# Reshaping a nanobody against aspartate 1-decarboxylase

The target is aspartate 1-decarboxylase: MLRFALKSKIHRAKVTHTNLYYEGSITIDEDLLVATDIKPNELVQVVNLNTGARFESYAIRGEKGTGIIGLNGGAARLGQIGDYLLIFTFCLIETVDFSSHKPKIIRVDEQNKPMK

The starting nanobody, numbered sequentially along its chain: EVQLVESGGGLVQPGGSLRLSCAASGFTFSKYQMYWVRQAPGKGLEWVATISQSGSKKYYVDSVKGRFTISRDNAKKSLYLQMNSLRAEDTAVYYCARNGPVIDESDGEPVMKMYRGQGTLVTVSS

This is the structural model for those sequences.
């Protein structure tokens, strides 16, 4: 029996960009993608802590080391620069492996760099 | 081609002021939010300030709030950073920047690239 489990979480990422001009997506600094095992085009669920908005989109790669977190296309209407986000991914895990599963969770500072 | 040219850096004592300028060309400047990032010697890039396309919304990292002011002049395709009450920790190369999608030549995959110029050095020391 498969269980739907948290795979990845980026905690309190600060929106740095909004771009109505781009196709709908969430730009995420590649350093954060690697740290949380989120692939480009992977489905992400997003919570905007400032507005309460909850939405789904897909991750696109931002240039590593820049701290970019971008709301693109329709997502740009669901937040503004300076808002804080929770960014999640989920996975399916066999019940036998569920108790040993550990999600990859990071917290970031005001520069969107991983904290200790 | 996108070009961003920063200027106005220099040596200044703590408590002093500098005004940075950025001349933009090769794109429709008014369609892009613009931002300043900085890089201290041996450190990674740090976001400093962002300004909306019209200039109506401005955002700052906490460490510079009240001391730095970002502004833009869309008719002159120019971005500015007024830096007051400078501290030793503000020493860095400052870049003006915008983002845009490109294809990464190393793997053929899209990436949201930070376009930035060569930067201008600000040194705050007595």
């Amino acid at each position: 029996m498969l269980r739907f489990a948290l795979k990845s979480k980026i905690h309190r990422a600060k929106v740095t960009h909004t771009n109505l001009y781009y196709e709908g997506s969430i730009t995420i600094d590649e350093d954060l993608l690697v740290a949380t095992d989120i692939k480009p085009n992977e489905l992400v669920q997003v919570v905007n802590l400032n507005t309460g908005a909850r939405f789904e989109s897909y991750a696109i790669r931002g240039e590593k080391g820049t701290g970019i977190i971008g709301l693109n296309g329709g997502a740009a209407r669901l937040g503004q620069i300076g808002d804080y986000l929770l960014i999640f991914t989920f996975c399916l895990i066999e019940t036998v492996d569920f108790s040993s599963h550990k999600p990859k969770i990071i917290r970031v500072d005001e520069q969107n760099k991983p904290m200790k | 081609e996108v070009q961003l040219v920063e200027s106005g850096g220099g040596l200044v004592q703590p408590g002093g002021s500098l005004r940075l300028s950025c001349a933009a060309s090769g794109f429709t400047f008014s369609k892009y939010q613009m931002y300043w990032v900085r890089q201290a010697p041996g450190k990674g890039l740090e976001w400093v300030a962002t300004i909306s396309q019209s200039g109506s919304k401005k955002y700052y990292v906490d460490s510079v709030k009240g001391r730095f002011t970002i502004s833009r002049d869309n008719a002159k395709k120019s971005l500015y950073l007024q830096m007051n009450s400078l501290r030793a920790e503000d020493t860095a190369v400052y870049y003006c920047a915008r983002n845009g999608p490109v294809i990464d030549e190393s793997d053929g995959e899209p990436v949201m690239k930070m376009y930035r110029g060569q930067g201008t050095l600000v040194t705050v020391s007595s």

Every structure and binding outcome here is a computational prediction, and none comes from an experiment.

## Pro101Phe

We begin in the binder's CDR3 loop, where Pro101 becomes a large aromatic residue. The starting design has no reliable placement on the target, so the proline has no contacts to guide us. Would you class this mutant as enhancing, reducing or neutral for affinity?

Reducing, according to the prediction. The mutant also lacks a reliable placement, so contacts cannot explain the loss. The starting design remains the current lead.

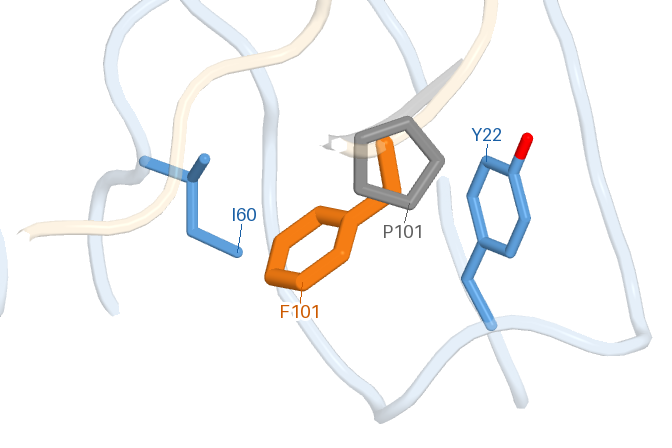
Pro101Phe beside target Tyr22 and Ile60, with the old side chain gray, the new one orange and the target's residues blue. The close-ups each come from a single predicted structure, whose polar contacts are dashed; the text counts only contacts that most of the models share.

## Pro101Met and Ile103Lys

Now binder Pro101 becomes methionine while nearby Ile103 becomes lysine, again with no dependable contacts to start from. Would you expect this pair to help the binder engage?

Yes, it is predicted to help greatly, and this mutant becomes the current lead. A defined complex appears, with Met101 resting against target Ile60 and Lys103 making no lasting contact. A flexible hydrophobic chain may fit there where a rigid phenylalanine does not, but the replacements arrive together, so neither can claim the credit.

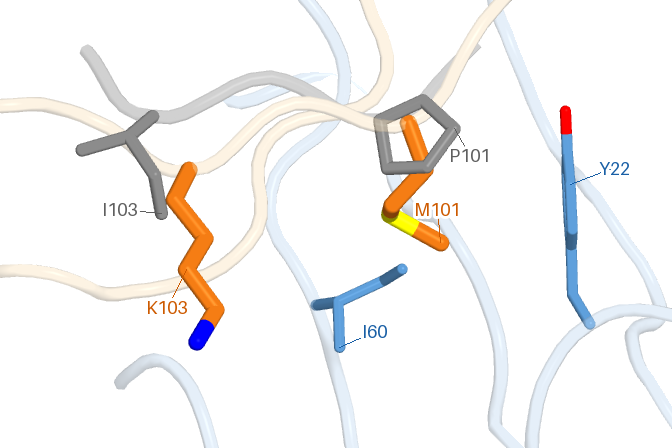
Pro101Met and Ile103Lys, with target Tyr22 and Ile60.

## Asp104Glu and Met112Gly

In CDR3, Asp104 lies against target Arg61 and forms a salt bridge with it. Binder Met112 nestles among target Tyr22, Thr27 and Ile68, while its backbone hydrogen-bonds to the backbones of target Arg61 and Glu63. What would lengthening the acid and removing the methionine side chain do to binding strength, if anything?

Probably weaken it, and the predicted loss is large. The binder no longer settles into a definite position, and the current lead stays. Glycine may both empty a hydrophobic site and loosen the paired backbone, although the longer acid could also be responsible.

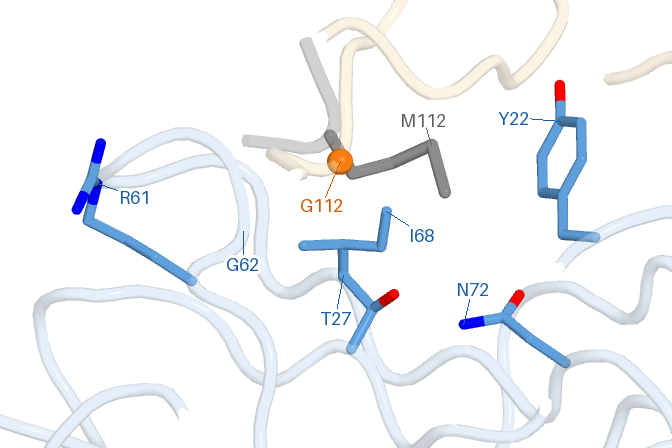
Met112Gly, with target residues including Tyr22, Thr27, Arg61 and Ile68.

## Val111Gln

Binder Val111, also in CDR3, leans on target Arg61. How would you rate a longer, polar glutamine here: helpful, harmful or neutral?

About neutral in the prediction, so the valine is kept. Glutamine leans on the same arginine, which suggests that this contact does not strictly need a hydrophobic side chain.

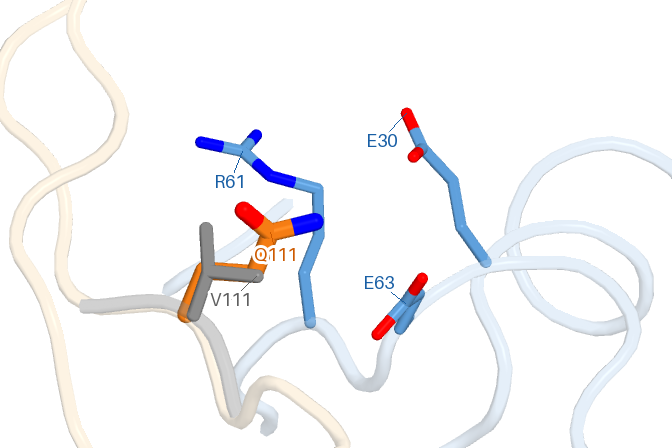
Val111Gln, with target Glu30, Arg61 and Glu63.

## Met112Leu

Return to binder Met112, with its side chain against target Tyr22, Thr27 and Ile68 and its backbone bonded to target Arg61 and Glu63. Does leucine, a hydrophobic residue of similar size, reduce affinity?

Yes, it reduces the predicted affinity, and methionine stays. Leucine keeps the backbone bonds and touches target His17, Tyr22 and Thr27, but no longer Ile68. Its branched shape may fit less comfortably than methionine's slender chain.

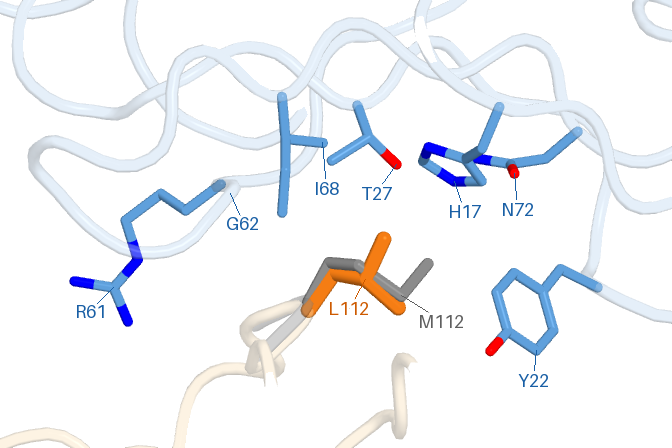
Met112Leu, with target residues including His17, Tyr22, Thr27 and Ile68.

## Tyr59Val

Over in the binder's CDR2, Tyr59 sits against target Ile81. Is a replacement with the much smaller valine affinity-enhancing, affinity-reducing or neutral?

Affinity-enhancing, as modelled, and Val59 joins the current lead. Valine meets target Gly82 as well as Ile81, and binder Asp62, in the framework, gains contact with target Glu110. A compact hydrophobic side chain plausibly lets this face of the nanobody sit closer.

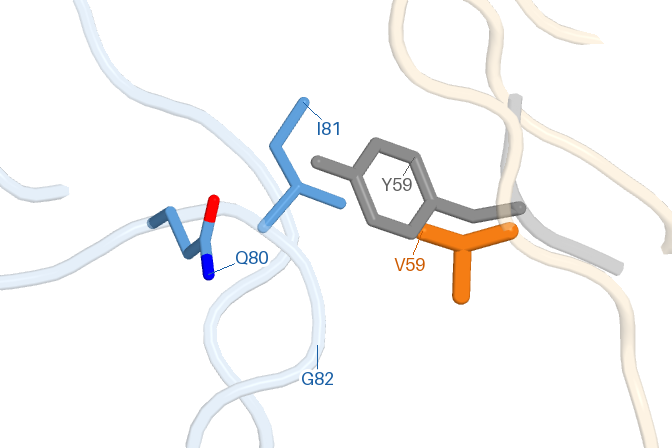
Tyr59Val, with target Gln80, Ile81 and Gly82.

## Gly100Arg and Met112Pro

Binder Gly100 only grazes target Tyr22. Binder Met112 still contacts target Tyr22, Thr27 and Ile68 and pairs its backbone with target Arg61 and Glu63. Should arginine at the first position and proline at the second help engagement?

No, they are predicted to hinder it severely. No convincing bound arrangement remains, and neither replacement is kept. Proline has no backbone amide hydrogen to donate, so it could disrupt the pairing, while arginine may crowd the loop. This mutant cannot separate those effects.

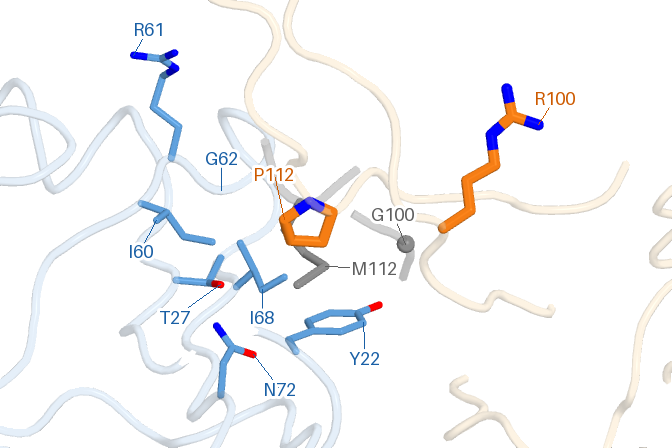
Met112Pro and Gly100Arg, with target residues including Tyr22, Thr27, Arg61 and Ile68.

## Gln53Thr and Lys57Leu

In CDR2, Gln53 brushes target Thr18, and Lys57 lies along target Gln80. What do you expect a shorter threonine and an uncharged leucine to do to the strength of binding?

The computed answer is to weaken it a great deal, so the current lead stands. Thr53 has no persistent partner, while Leu57 touches both Gln80 and Ile81 on the target. These contacts do not account for so large a loss. Notice that an added hydrophobic contact is no guarantee of improvement.

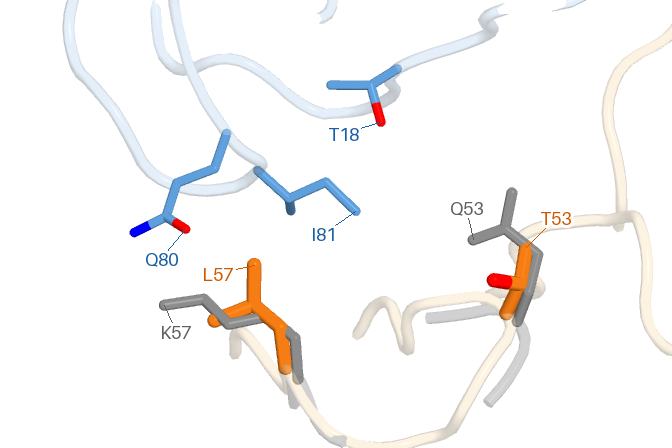
Lys57Leu and Gln53Thr, with target Thr18, Gln80 and Ile81.

## Asn99Tyr and Gly100Val

Near the start of CDR3, Asn99 contacts target His17 and Ile68, and Gly100 is just within reach of target Tyr22. Both side chains now grow. Does that help, hurt or make no difference?

It helps predicted binding, and both replacements enter the current lead. Tyr99 keeps the asparagine's partners and adds target Thr66, whereas Val100 has no stable target contact. Elsewhere, binder Tyr35 gains a hydrogen bond to the backbone of target Thr16, and binder Met112 now meets target His17. The ring may cover this patch more fully, and valine may steady the loop, but neither is tested alone.

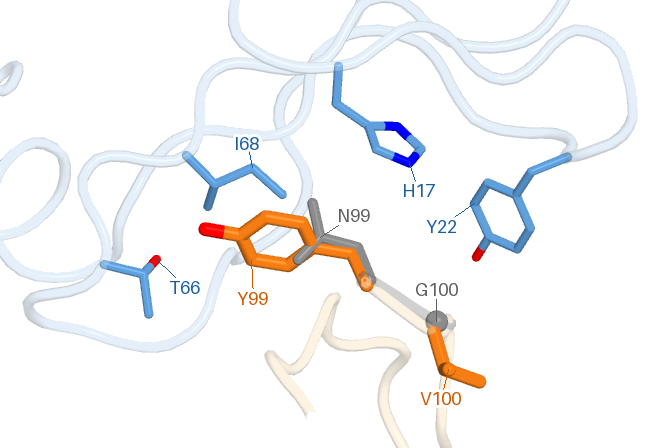
Asn99Tyr and Gly100Val, with target His17, Tyr22, Thr66 and Ile68.

## Gln33Ser and Glu109Trp

Gln33, in CDR1, hydrogen-bonds to the target backbone at Thr16 and Thr18, bonds to the Thr18 side chain and rests on target His17. Glu109, in CDR3, skims target Asn41 and Arg61. With serine and tryptophan in their places, would you call affinity enhanced, reduced or unchanged?

Reduced, the prediction says, and the pair is dropped. Ser33 loses the hydrogen bonds and only brushes target Thr18 and Ile81. Trp109 settles against target Asn41 and binder Tyr35 against target Thr16, but binder Asp104 and Val111 lose their close fit with target Arg61 and Gly62, respectively. Serine is probably too short to stand in for glutamine, and tryptophan may also displace CDR3.

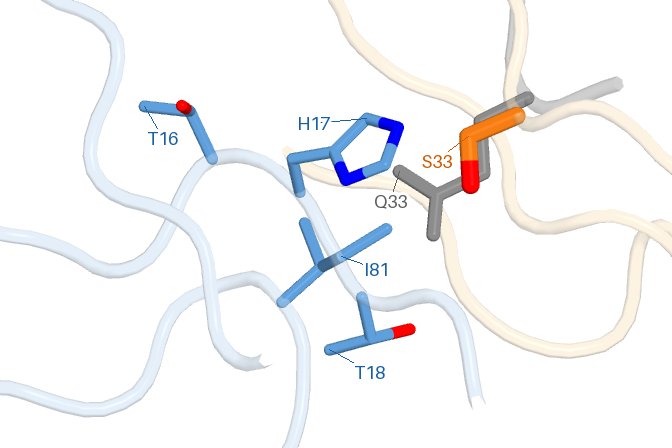
Gln33Ser, with target Thr16, His17, Thr18 and Ile81.

## Asp104Trp and Met114Lys

Binder Asp104 sits against target Arg61 in a salt bridge. Binder Met114 touches target Thr66 and uses its backbone to hydrogen-bond to target Glu63. Would tryptophan at 104 and lysine at 114 help the nanobody engage?

No, modelled engagement is far poorer, with no trustworthy placement, and the current lead is unchanged. Tryptophan cannot supply the negative charge that complements the arginine, and lysine puts a charge where a nonpolar chain lay. Either could be the cause.

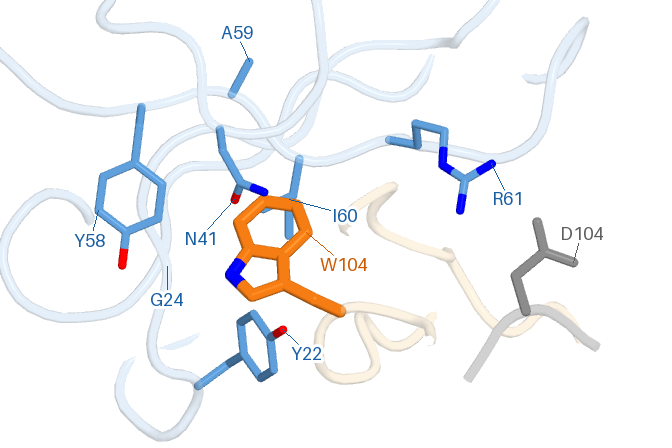
Asp104Trp, overlaid on the current lead's pose, with target residues including Tyr22, Asn41, Ile60 and Arg61.

## Gln33Glu and Met101Gly

Binder Gln33 holds its hydrogen bonds to target Thr16 and Thr18 alongside His17, and binder Met101 now lies against target Tyr22 and Ile60. What happens to binding strength when the amide becomes an acid and the methionine becomes glycine?

It is expected to fall sharply, so neither replacement is carried forward. Glu33 keeps the contact with target His17 and the bonds to Thr18, but loses the bond to the Thr16 backbone, perhaps because a carboxylate cannot donate to a carbonyl. Gly101 retains only a faint contact with target Tyr22. Lost hydrogen bonding and lost hydrophobic contact may both contribute.

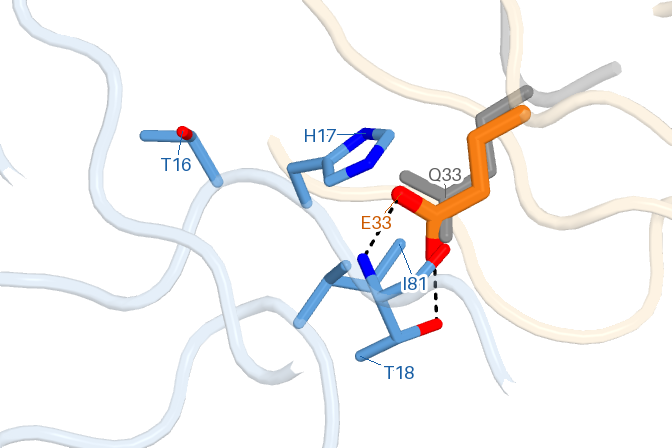
Gln33Glu, with target Thr16, His17, Thr18 and Ile81.

## Glu109Asp and Met112Leu

Binder Glu109 makes glancing contact with target Asn41 and Arg61. Binder Met112 now sits among target His17, Thr27 and Ile68, its backbone still paired with target Arg61 and Glu63. How do you rate these conservative replacements: helpful, harmful or neutral?

Harmful to predicted binding, and the current lead holds. Asp109 only grazes target Arg61, while Leu112 keeps all of methionine's partners. The contacts offer little explanation, though the result agrees with the earlier leucine mutant.

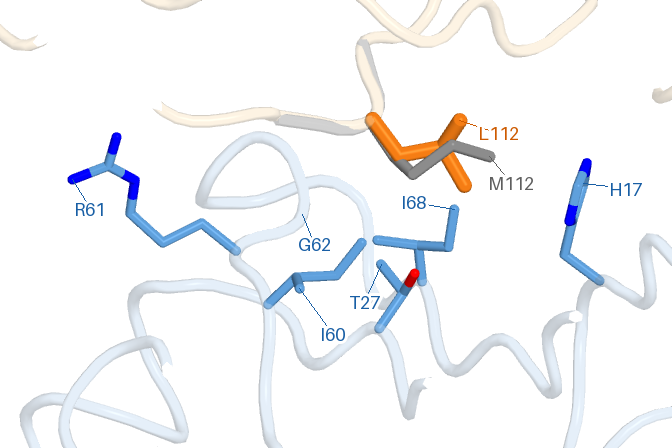
Met112Leu, with target residues including His17, Thr27, Arg61 and Ile68.

## Tyr99Leu and Pro110Glu

Binder Tyr99 spans target His17, Thr66 and Ile68, and binder Pro110 lightly touches target Arg61. Does changing them to leucine and glutamate lower affinity?

Yes, computed affinity drops, and both are set aside. Leu99 keeps target His17 and Ile68 but misses Thr66, and the binder's new Glu110 lands near target Glu23, another negative charge. Binder Tyr35 also loses its close fit with target His17, as does binder Asp104 with target Arg61. Shorter reach and charge repulsion are both plausible causes.

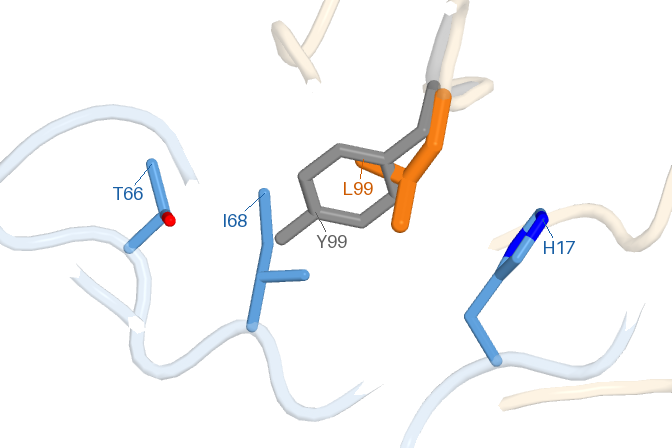
Tyr99Leu, with target His17, Thr66 and Ile68.

## Met112Leu in the Tyr99 background

Take leucine by itself in the current lead, where binder Met112 contacts target His17, Thr27 and Ile68 and bonds to the target backbone at Arg61 and Glu63. In this setting, is the mutant affinity-enhancing, affinity-reducing or neutral?

Affinity-reducing again in the prediction, so methionine is retained. Leucine preserves those interactions and adds target Tyr22, while binder Trp47 comes to rest against target Gln111. The contacts do not explain the loss. Since target Ile68 is still touched here, losing it cannot be leucine's general problem, and a subtler mismatch of shape seems more likely.

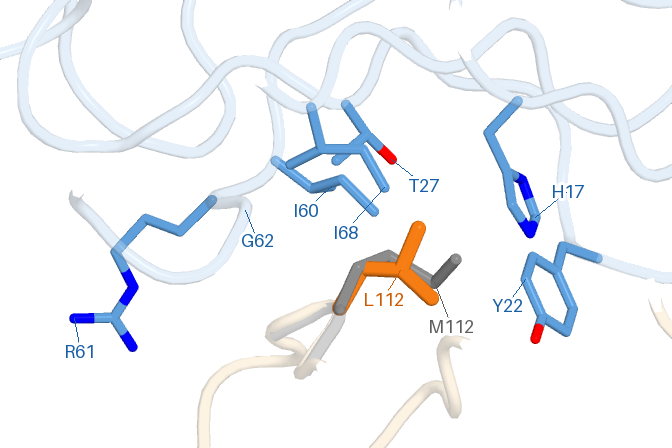
Met112Leu, with target residues including His17, Tyr22, Thr27, Ile60 and Ile68.

## What does this target want from a binder?

The best design overall carries Tyr59Val, Asn99Tyr, Gly100Val, Pro101Met and Ile103Lys. It is predicted to bind far better than the start, with moderate confidence in the modelled interface.

Its sequence is: EVQLVESGGGLVQPGGSLRLSCAASGFTFSKYQMYWVRQAPGKGLEWVATISQSGSKKVYVDSVKGRFTISRDNAKKSLYLQMNSLRAEDTAVYYCARYVMVKDESDGEPVMKMYRGQGTLVTVSS

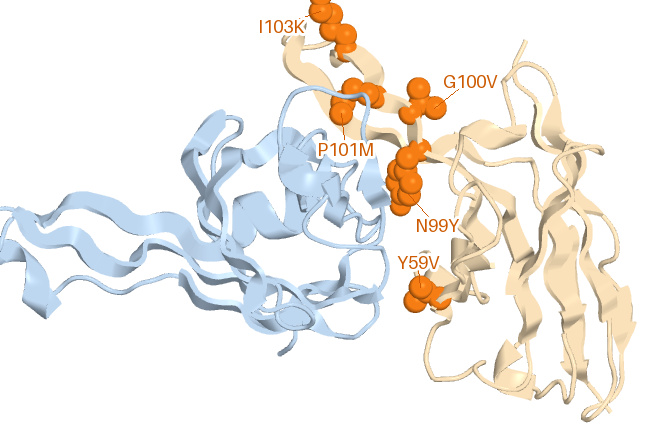
The whole final complex, with the target pale blue, the binder pale orange and the side chains that differ from the start as orange spheres.

In CDR3, the predictions favor an unbranched, hydrophobic Met112 against target His17, Thr27 and Ile68, with its backbone free to pair with target Arg61 and Glu63. They also favor an aromatic Tyr99 reaching target Thr66 and a flexible Met101 against target Tyr22 and Ile60, although each arrived with a second replacement. Binder Asp104 and Asp107 supply negative charge to target Arg61, and binder Met114 covers target Thr66. Position 111 accepts either valine or glutamine.

Outside CDR3, the predictions favor a compact Val59 beside target Ile81 and Gly82. They also point to hydrogen-bonding side chains that can reach the target backbone at Thr16 and Thr18, a role shared by binder Gln33 and Tyr35.

The clearest thing to avoid, on these predictions, is leucine at binder position 112, and phenylalanine at 101 also fares poorly alone in the starting design. Paired replacements give less certain warnings against glycine or proline at 112, glycine at 101, altering Gln33 or Asp104, combining Gln53Thr with Lys57Leu, and placing an acid at binder position 110, near target Glu23.